# Editing a nanobody against a DUF2829 domain-containing protein

The target is a DUF2829 domain-containing protein from the Rhizobium/Agrobacterium group.

Target sequence: MAERQKTFGEALEALMGGQCVRRAGWNGKGMFVYRHVFAPAAVPGIVLDGSAVSFASTFVLFTAQKVHQPGWNASQPDMHATDWEILSAVDILASQV

Starting nanobody, numbered sequentially along the chain: QVQLQESGGGLVQAGGSLRLSCAGSGRLSSFAAVAWFRQAPGKEREFVSSIGWSDGRTVYRDSVKGRFTIARDNAANAVYLQMNSLKPEDTAVYYCAALRRKPITMYWGQGTQVTVSS

All structures and changes in binding described here come from computation, and none has been measured.

1. What does p.Met106Phe, in the binder's CDR3, do to the starting design? It is predicted to improve binding. With Met106, the nanobody cannot be placed reliably on the target, whereas Phe106 settles against target Phe32, Phe62, Ile92, Leu93 and Gln96. A rigid aromatic ring probably suits this largely hydrophobic cluster better than a flexible methionine does. The variant becomes the parent, the design on which further edits are made.

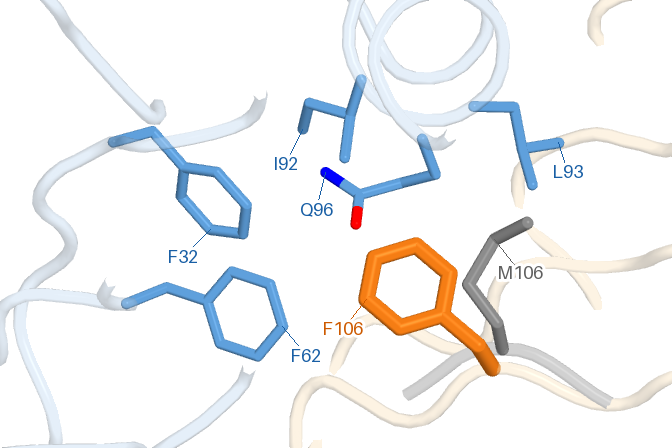
The p.Met106Phe edit, with the old binder laid onto the new pose, showing the old side chain in gray, the new one in orange and target Phe32, Phe62, Ile92, Leu93 and Gln96 in blue. Only one of the repeated predictions is pictured each time, with dashes for its possible hydrogen bonds; the text follows the consensus of the predictions, so the two can differ.

2. How does p.Gly52Arg fare in CDR2? The calculation disfavors it. Binder Gly52 only grazes target Val90, and arginine, for all its length, merely brushes target Ser88 and Val90. The likely problem is that it brings bulk and charge next to a nonpolar side chain without gaining a firm interaction. The parent keeps Gly52.

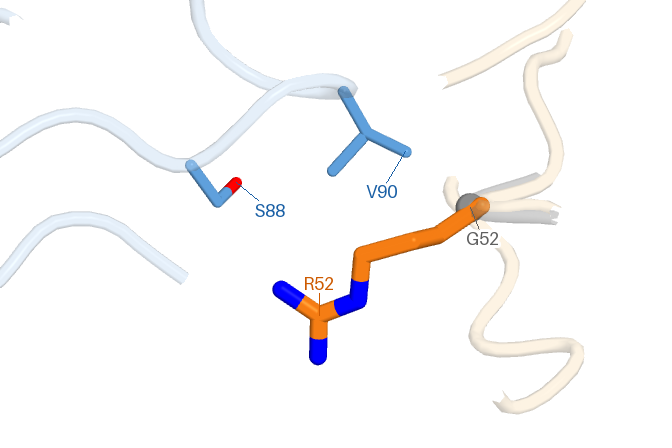
The p.Gly52Arg edit beside target Ser88 and Val90.

3. What happens when p.Phe106Ile puts a branched aliphatic side chain in CDR3? Affinity is expected to fall. Binder Ile106 still meets target Leu93 and Gln96, but gives up the ring's contacts with target Phe32, Phe62 and Ile92. Nearby, binder Ile104 also loses its packing against target Phe32 and His68. Hydrophobicity alone seems insufficient here, and the ring's reach and flat shape may help seat the surrounding loop. Phe106 stays.

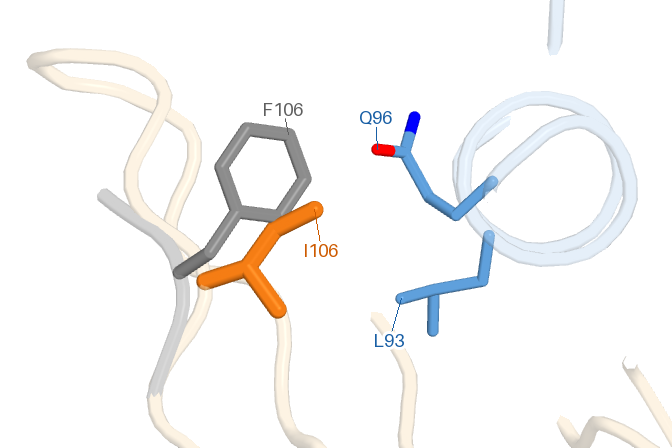
The p.Phe106Ile edit with target Leu93 and Gln96, the old binder overlaid on the new pose.

4. What is the effect of p.Ala35Thr in CDR1? It is predicted to be damaging. Binder Ala35 rests against target Leu93, while threonine makes only glancing contact with that residue and target Val90. The neighbors rearrange too: binder Ala33 leaves target Ala89 and Val90, binder Phe47 trades target Ala94 for Val90, and binder Phe37 picks up target Leu93. This suggests that a larger, branched side chain disturbs a close fit against the target helix spanning Ala89 to Ala94. The edit is dropped.

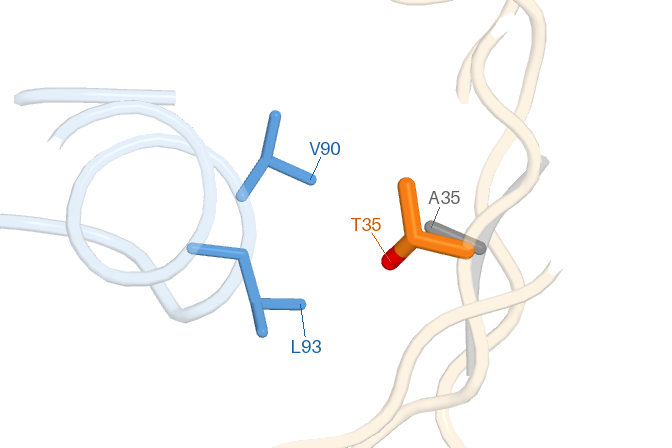
The p.Ala35Thr edit near target Val90 and Leu93, the old binder overlaid on the new pose.

5. How does the calculation judge p.Arg101Phe in CDR3? It favors the edit. Binder Arg101 forms a hydrogen bond to the backbone of target Gly18, whereas phenylalanine lies against Ala89 and Ile92 on the target helix. Covering these nonpolar side chains is plausibly worth more than a hydrogen bond for which water competes. Phe101 is carried forward alongside Phe106.

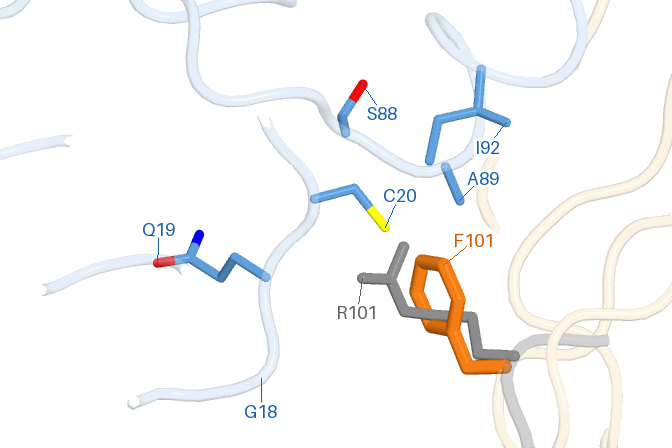
The p.Arg101Phe edit among target Gly18, Gln19, Cys20, Ser88, Ala89 and Ile92.

6. What follows from p.Arg57Met in CDR2? The edit is predicted to be tolerated, with no clear gain or loss. Binder Arg57 lies against target Met1. Methionine keeps that contact and adds target Val90, while binder Phe37 gains target Gln96. The contacts do not explain why the extra packing brings no benefit, and the parent retains Arg57.

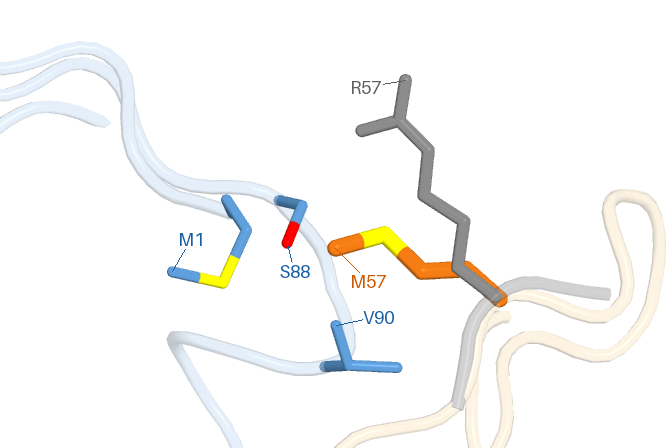
The p.Arg57Met edit with target Met1, Ser88 and Val90.

7. What does p.Val59Ile, one added carbon in CDR2, do? It is expected to enhance affinity. Binder Val59 already touches target Val90, and isoleucine preserves this contact while extending to target Asp91. In the binder's framework, Phe37 also comes to rest on target Ala94 and Gln96. The slightly longer side chain may improve the fit along the helix, although the gain could lie partly in those framework contacts. Ile59 joins the parent.

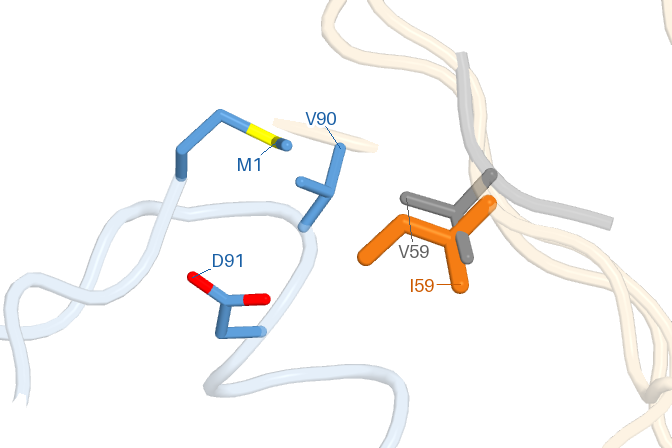
The p.Val59Ile edit beside target Met1, Val90 and Asp91.

8. How does the design respond to p.Ile104Ala in CDR3? Binding is predicted to be severely impaired. Binder Ile104 spans Phe32, Tyr34 and His68 on the target's strands, but alanine reaches only the first of these. Binder Phe37 also loses target Ala94, and a new contact between binder Phe101 and target Cys20 does not make up the difference. A methyl group appears too small to cover this aromatic patch, so Ile104 is kept.

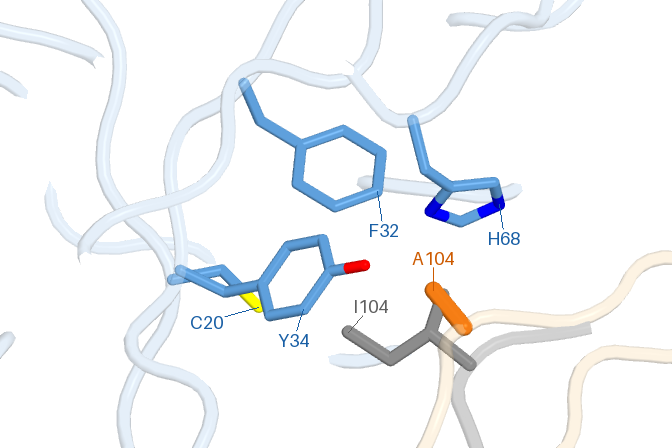
The p.Ile104Ala edit with target Cys20, Phe32, Tyr34 and His68.

9. What comes of placing an aromatic ring in CDR2 with p.Gly52Tyr? The variant is strongly disfavored by the calculation. Where binder Gly52 hardly reaches target Val90, tyrosine presses against both Ala89 and Val90, and binder Arg45 gains contact with target Val97. These added contacts do not account for the result. Taken with the arginine variant, it suggests that a long or bulky side chain is hard to accommodate here, perhaps because it strains the loop. The parent is unchanged.

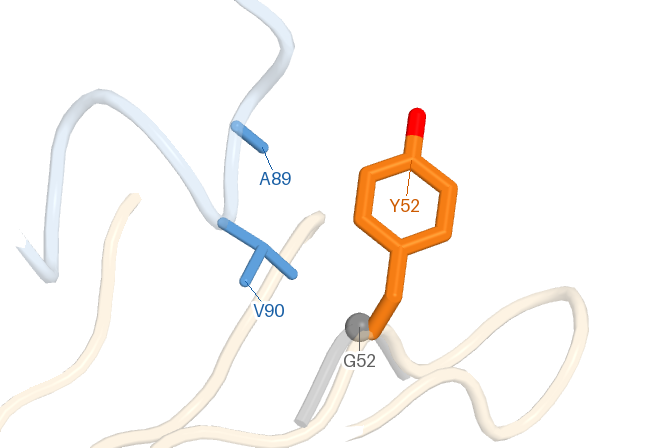
The p.Gly52Tyr edit beside target Ala89 and Val90.

10. How does p.Ile104Trp in CDR3 compare with the parent? It is expected to reduce affinity sharply. Tryptophan retains the isoleucine's partners, target Phe32, Tyr34 and His68, and adds target Cys20 and Ile92, while binder Phe37 parts from target Ala94. Touching more residues need not mean fitting better, and the large indole may wedge the surfaces out of their preferred alignment. Since alanine also fares badly, the site seems to call for an intermediate size. Ile104 remains.

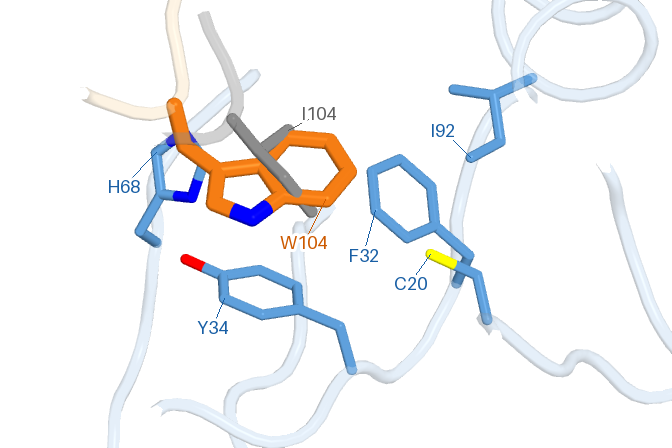
The p.Ile104Trp edit among target Cys20, Phe32, Tyr34, His68 and Ile92.

11. What is the result of p.Val34Ile in the binder's CDR1? Predicted binding stays about the same. Valine and isoleucine each make only faint contact with target Leu93, so the extra carbon presumably adds little to the interface. The parent keeps its valine.

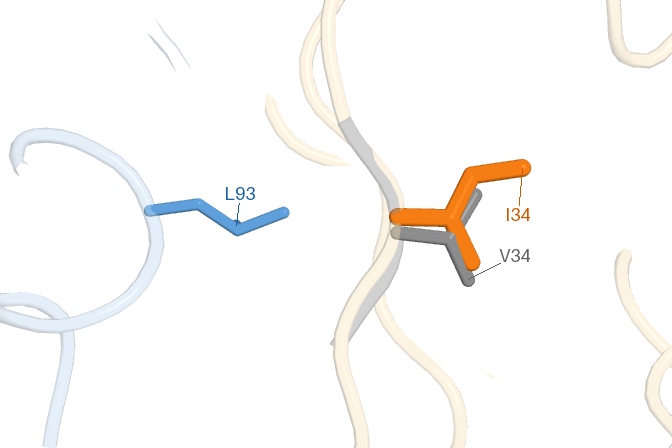
The binder's p.Val34Ile edit near target Leu93.

12. What happens when p.Phe31Met in CDR1 is combined with p.Ser50Ala and p.Gly52Ser in CDR2? Together they are predicted to be advantageous. Binder residue 31 has no lasting contact with the target in either form. Binder Ala50 sits against target Val90 as Ser50 does in the parent, and binder Ser52 skims that valine just as glycine does. Removing a hydroxyl at position 50 could suit the nonpolar neighbor, but the contacts are essentially unchanged and no single edit can be credited. All three pass into the new parent.

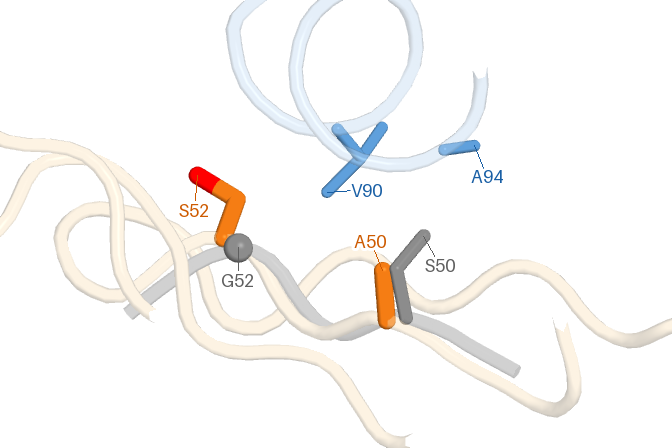
The p.Ser50Ala and p.Gly52Ser edits with target Val90 and Ala94.

13. How does p.Ala35Ile fare in CDR1? It is predicted to be highly damaging. Isoleucine meets target Leu93 as alanine does, but binder Phe37 loses target Ala94 and Gln96, and the salt bridge between binder Glu44 and target Lys29 disappears. Polar threonine and nonpolar isoleucine both do worse than alanine, which points to size or branching as the cause. The extra bulk may hold the framework away from the target. Ala35 is retained.

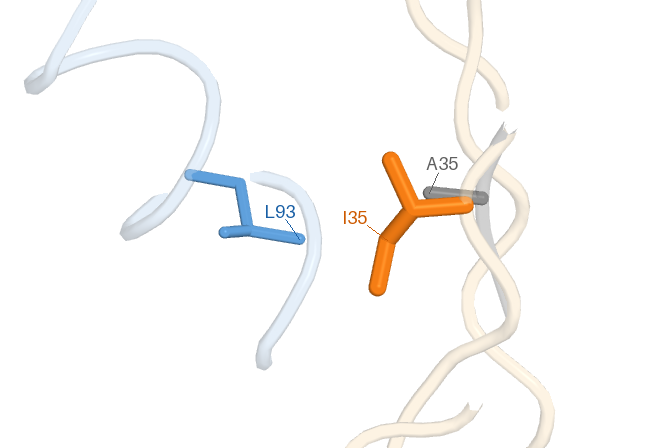
The p.Ala35Ile edit beside target Leu93, the old binder overlaid on the new pose.

14. What does the calculation make of p.Phe106Asn in CDR3? It disfavors the edit heavily. In the parent, Phe106 nestles among target Phe32, Phe62, Ile92, Leu93 and Gln96. With asparagine, no dependable binding arrangement emerges, so its contacts cannot be described. A small polar amide is probably a poor substitute for the ring, in keeping with the weaker showing of methionine and isoleucine here. The parent keeps Phe106.

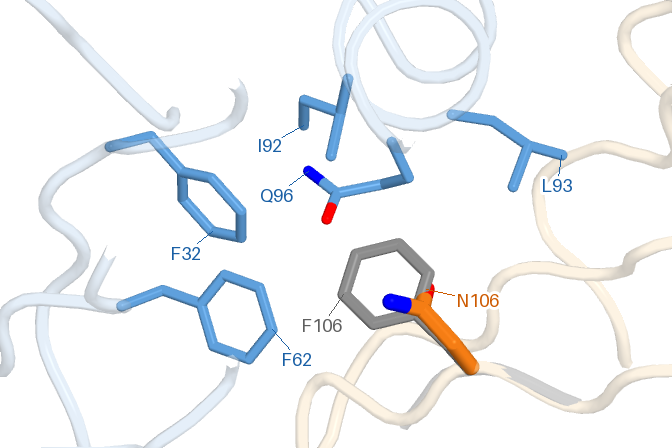
The p.Phe106Asn variant laid onto the parent's pose, with target Phe32, Phe62, Ile92, Leu93 and Gln96.

15. What is the effect of adding a hydroxyl in CDR3 with p.Ala98Ser? The edit is expected to leave affinity essentially unchanged. Binder residue 98 only brushes target Leu93, whether it is alanine or serine. A small change at so marginal a contact apparently matters little, and the edit is not carried forward.

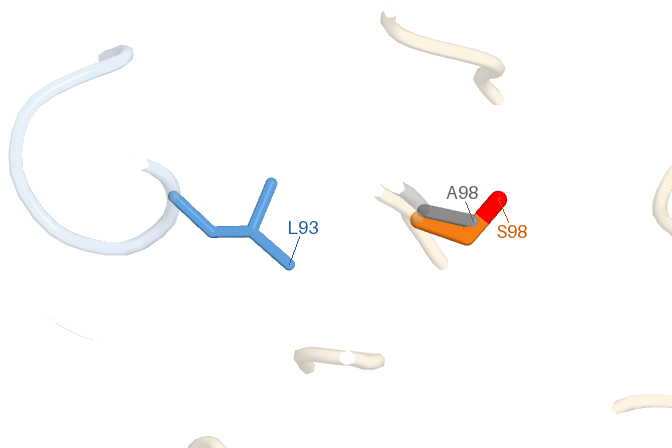
The p.Ala98Ser edit near target Leu93.

16. What follows when p.Ile104Arg brings a positive charge into CDR3? It is predicted to impair binding greatly. Arginine stays against target Tyr34 and forms hydrogen bonds to the backbone of target Gly18 and Arg35, but abandons the isoleucine's contacts with target Phe32 and His68. Binder Phe47, Phe101 and Lys102 gain target Leu93, Gln19 and Gly17, respectively. Meanwhile, binder Phe37 loses target Ala94, binder Glu44 its salt bridge to target Lys29, and binder Arg45 its hydrogen bond to the backbone of target Gln96. The charged group seems to find polar partners at the expense of both the aromatic patch and the framework contacts. Ile104 stays.

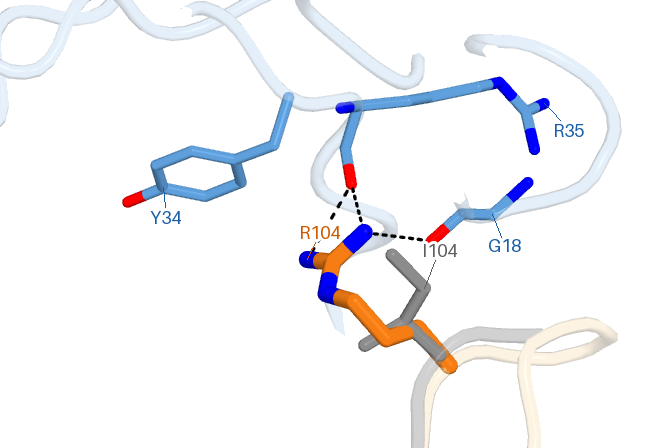
The p.Ile104Arg edit with target Gly18, Tyr34 and Arg35, the old binder overlaid on the new pose.

The best design overall is variant 12, which carries p.Phe31Met, p.Ser50Ala, p.Gly52Ser, p.Val59Ile, p.Arg101Phe and p.Met106Phe. It is predicted to bind far better than the starting nanobody, and its interface is modelled with confidence.

Final sequence: QVQLQESGGGLVQAGGSLRLSCAGSGRLSSMAAVAWFRQAPGKEREFVSAISWSDGRTIYRDSVKGRFTIARDNAANAVYLQMNSLKPEDTAVYYCAALRFKPITFYWGQGTQVTVSS

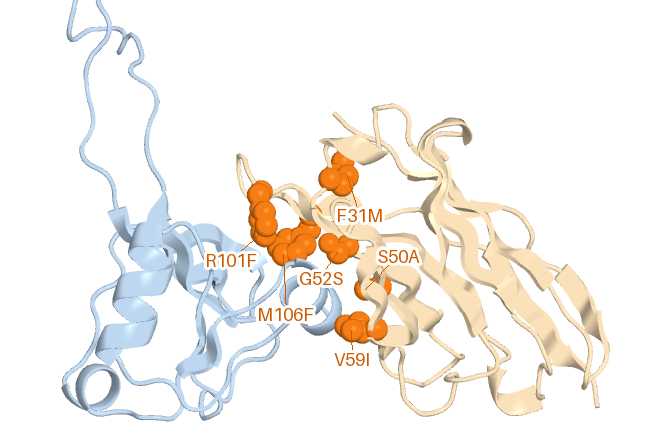
The whole final complex, with the target in pale blue, the binder in pale orange and the side chains that differ from the start as orange spheres.

Against this target, the predictions favor a hydrophobic CDR3 that covers the Ala89 to Ala94 helix and the neighboring aromatic residues of the strands. Of the side chains tried, phenylalanine is preferred at binder position 106, where it bridges target Phe32 and Phe62 to Ile92 and Leu93. Position 104 does best with a medium-sized isoleucine against target Phe32, Tyr34 and His68. Position 101 favors phenylalanine over arginine, joining binder Leu99 on target Ala89 and Ile92.

Elsewhere along the helix, the favored design fits closely through small or aliphatic side chains. Binder Ala35 meets target Leu93, while binder Ala33, Ala50 and Ile59 gather around target Val90. In the framework, Phe37 and Phe47 cover target Ala94. Polar links complete the modelled interface, from binder Glu44 to target Lys29, binder Arg45 to the backbone of target Gln96, and binder Arg57 to target Ser88.

The calculations argue against losing the ring at binder position 106, placing a tiny, very large or positively charged residue at 104, enlarging Ala35, or putting a bulky side chain at 52. They favor nonpolar side chains sized to the available space over those that simply touch more of the target.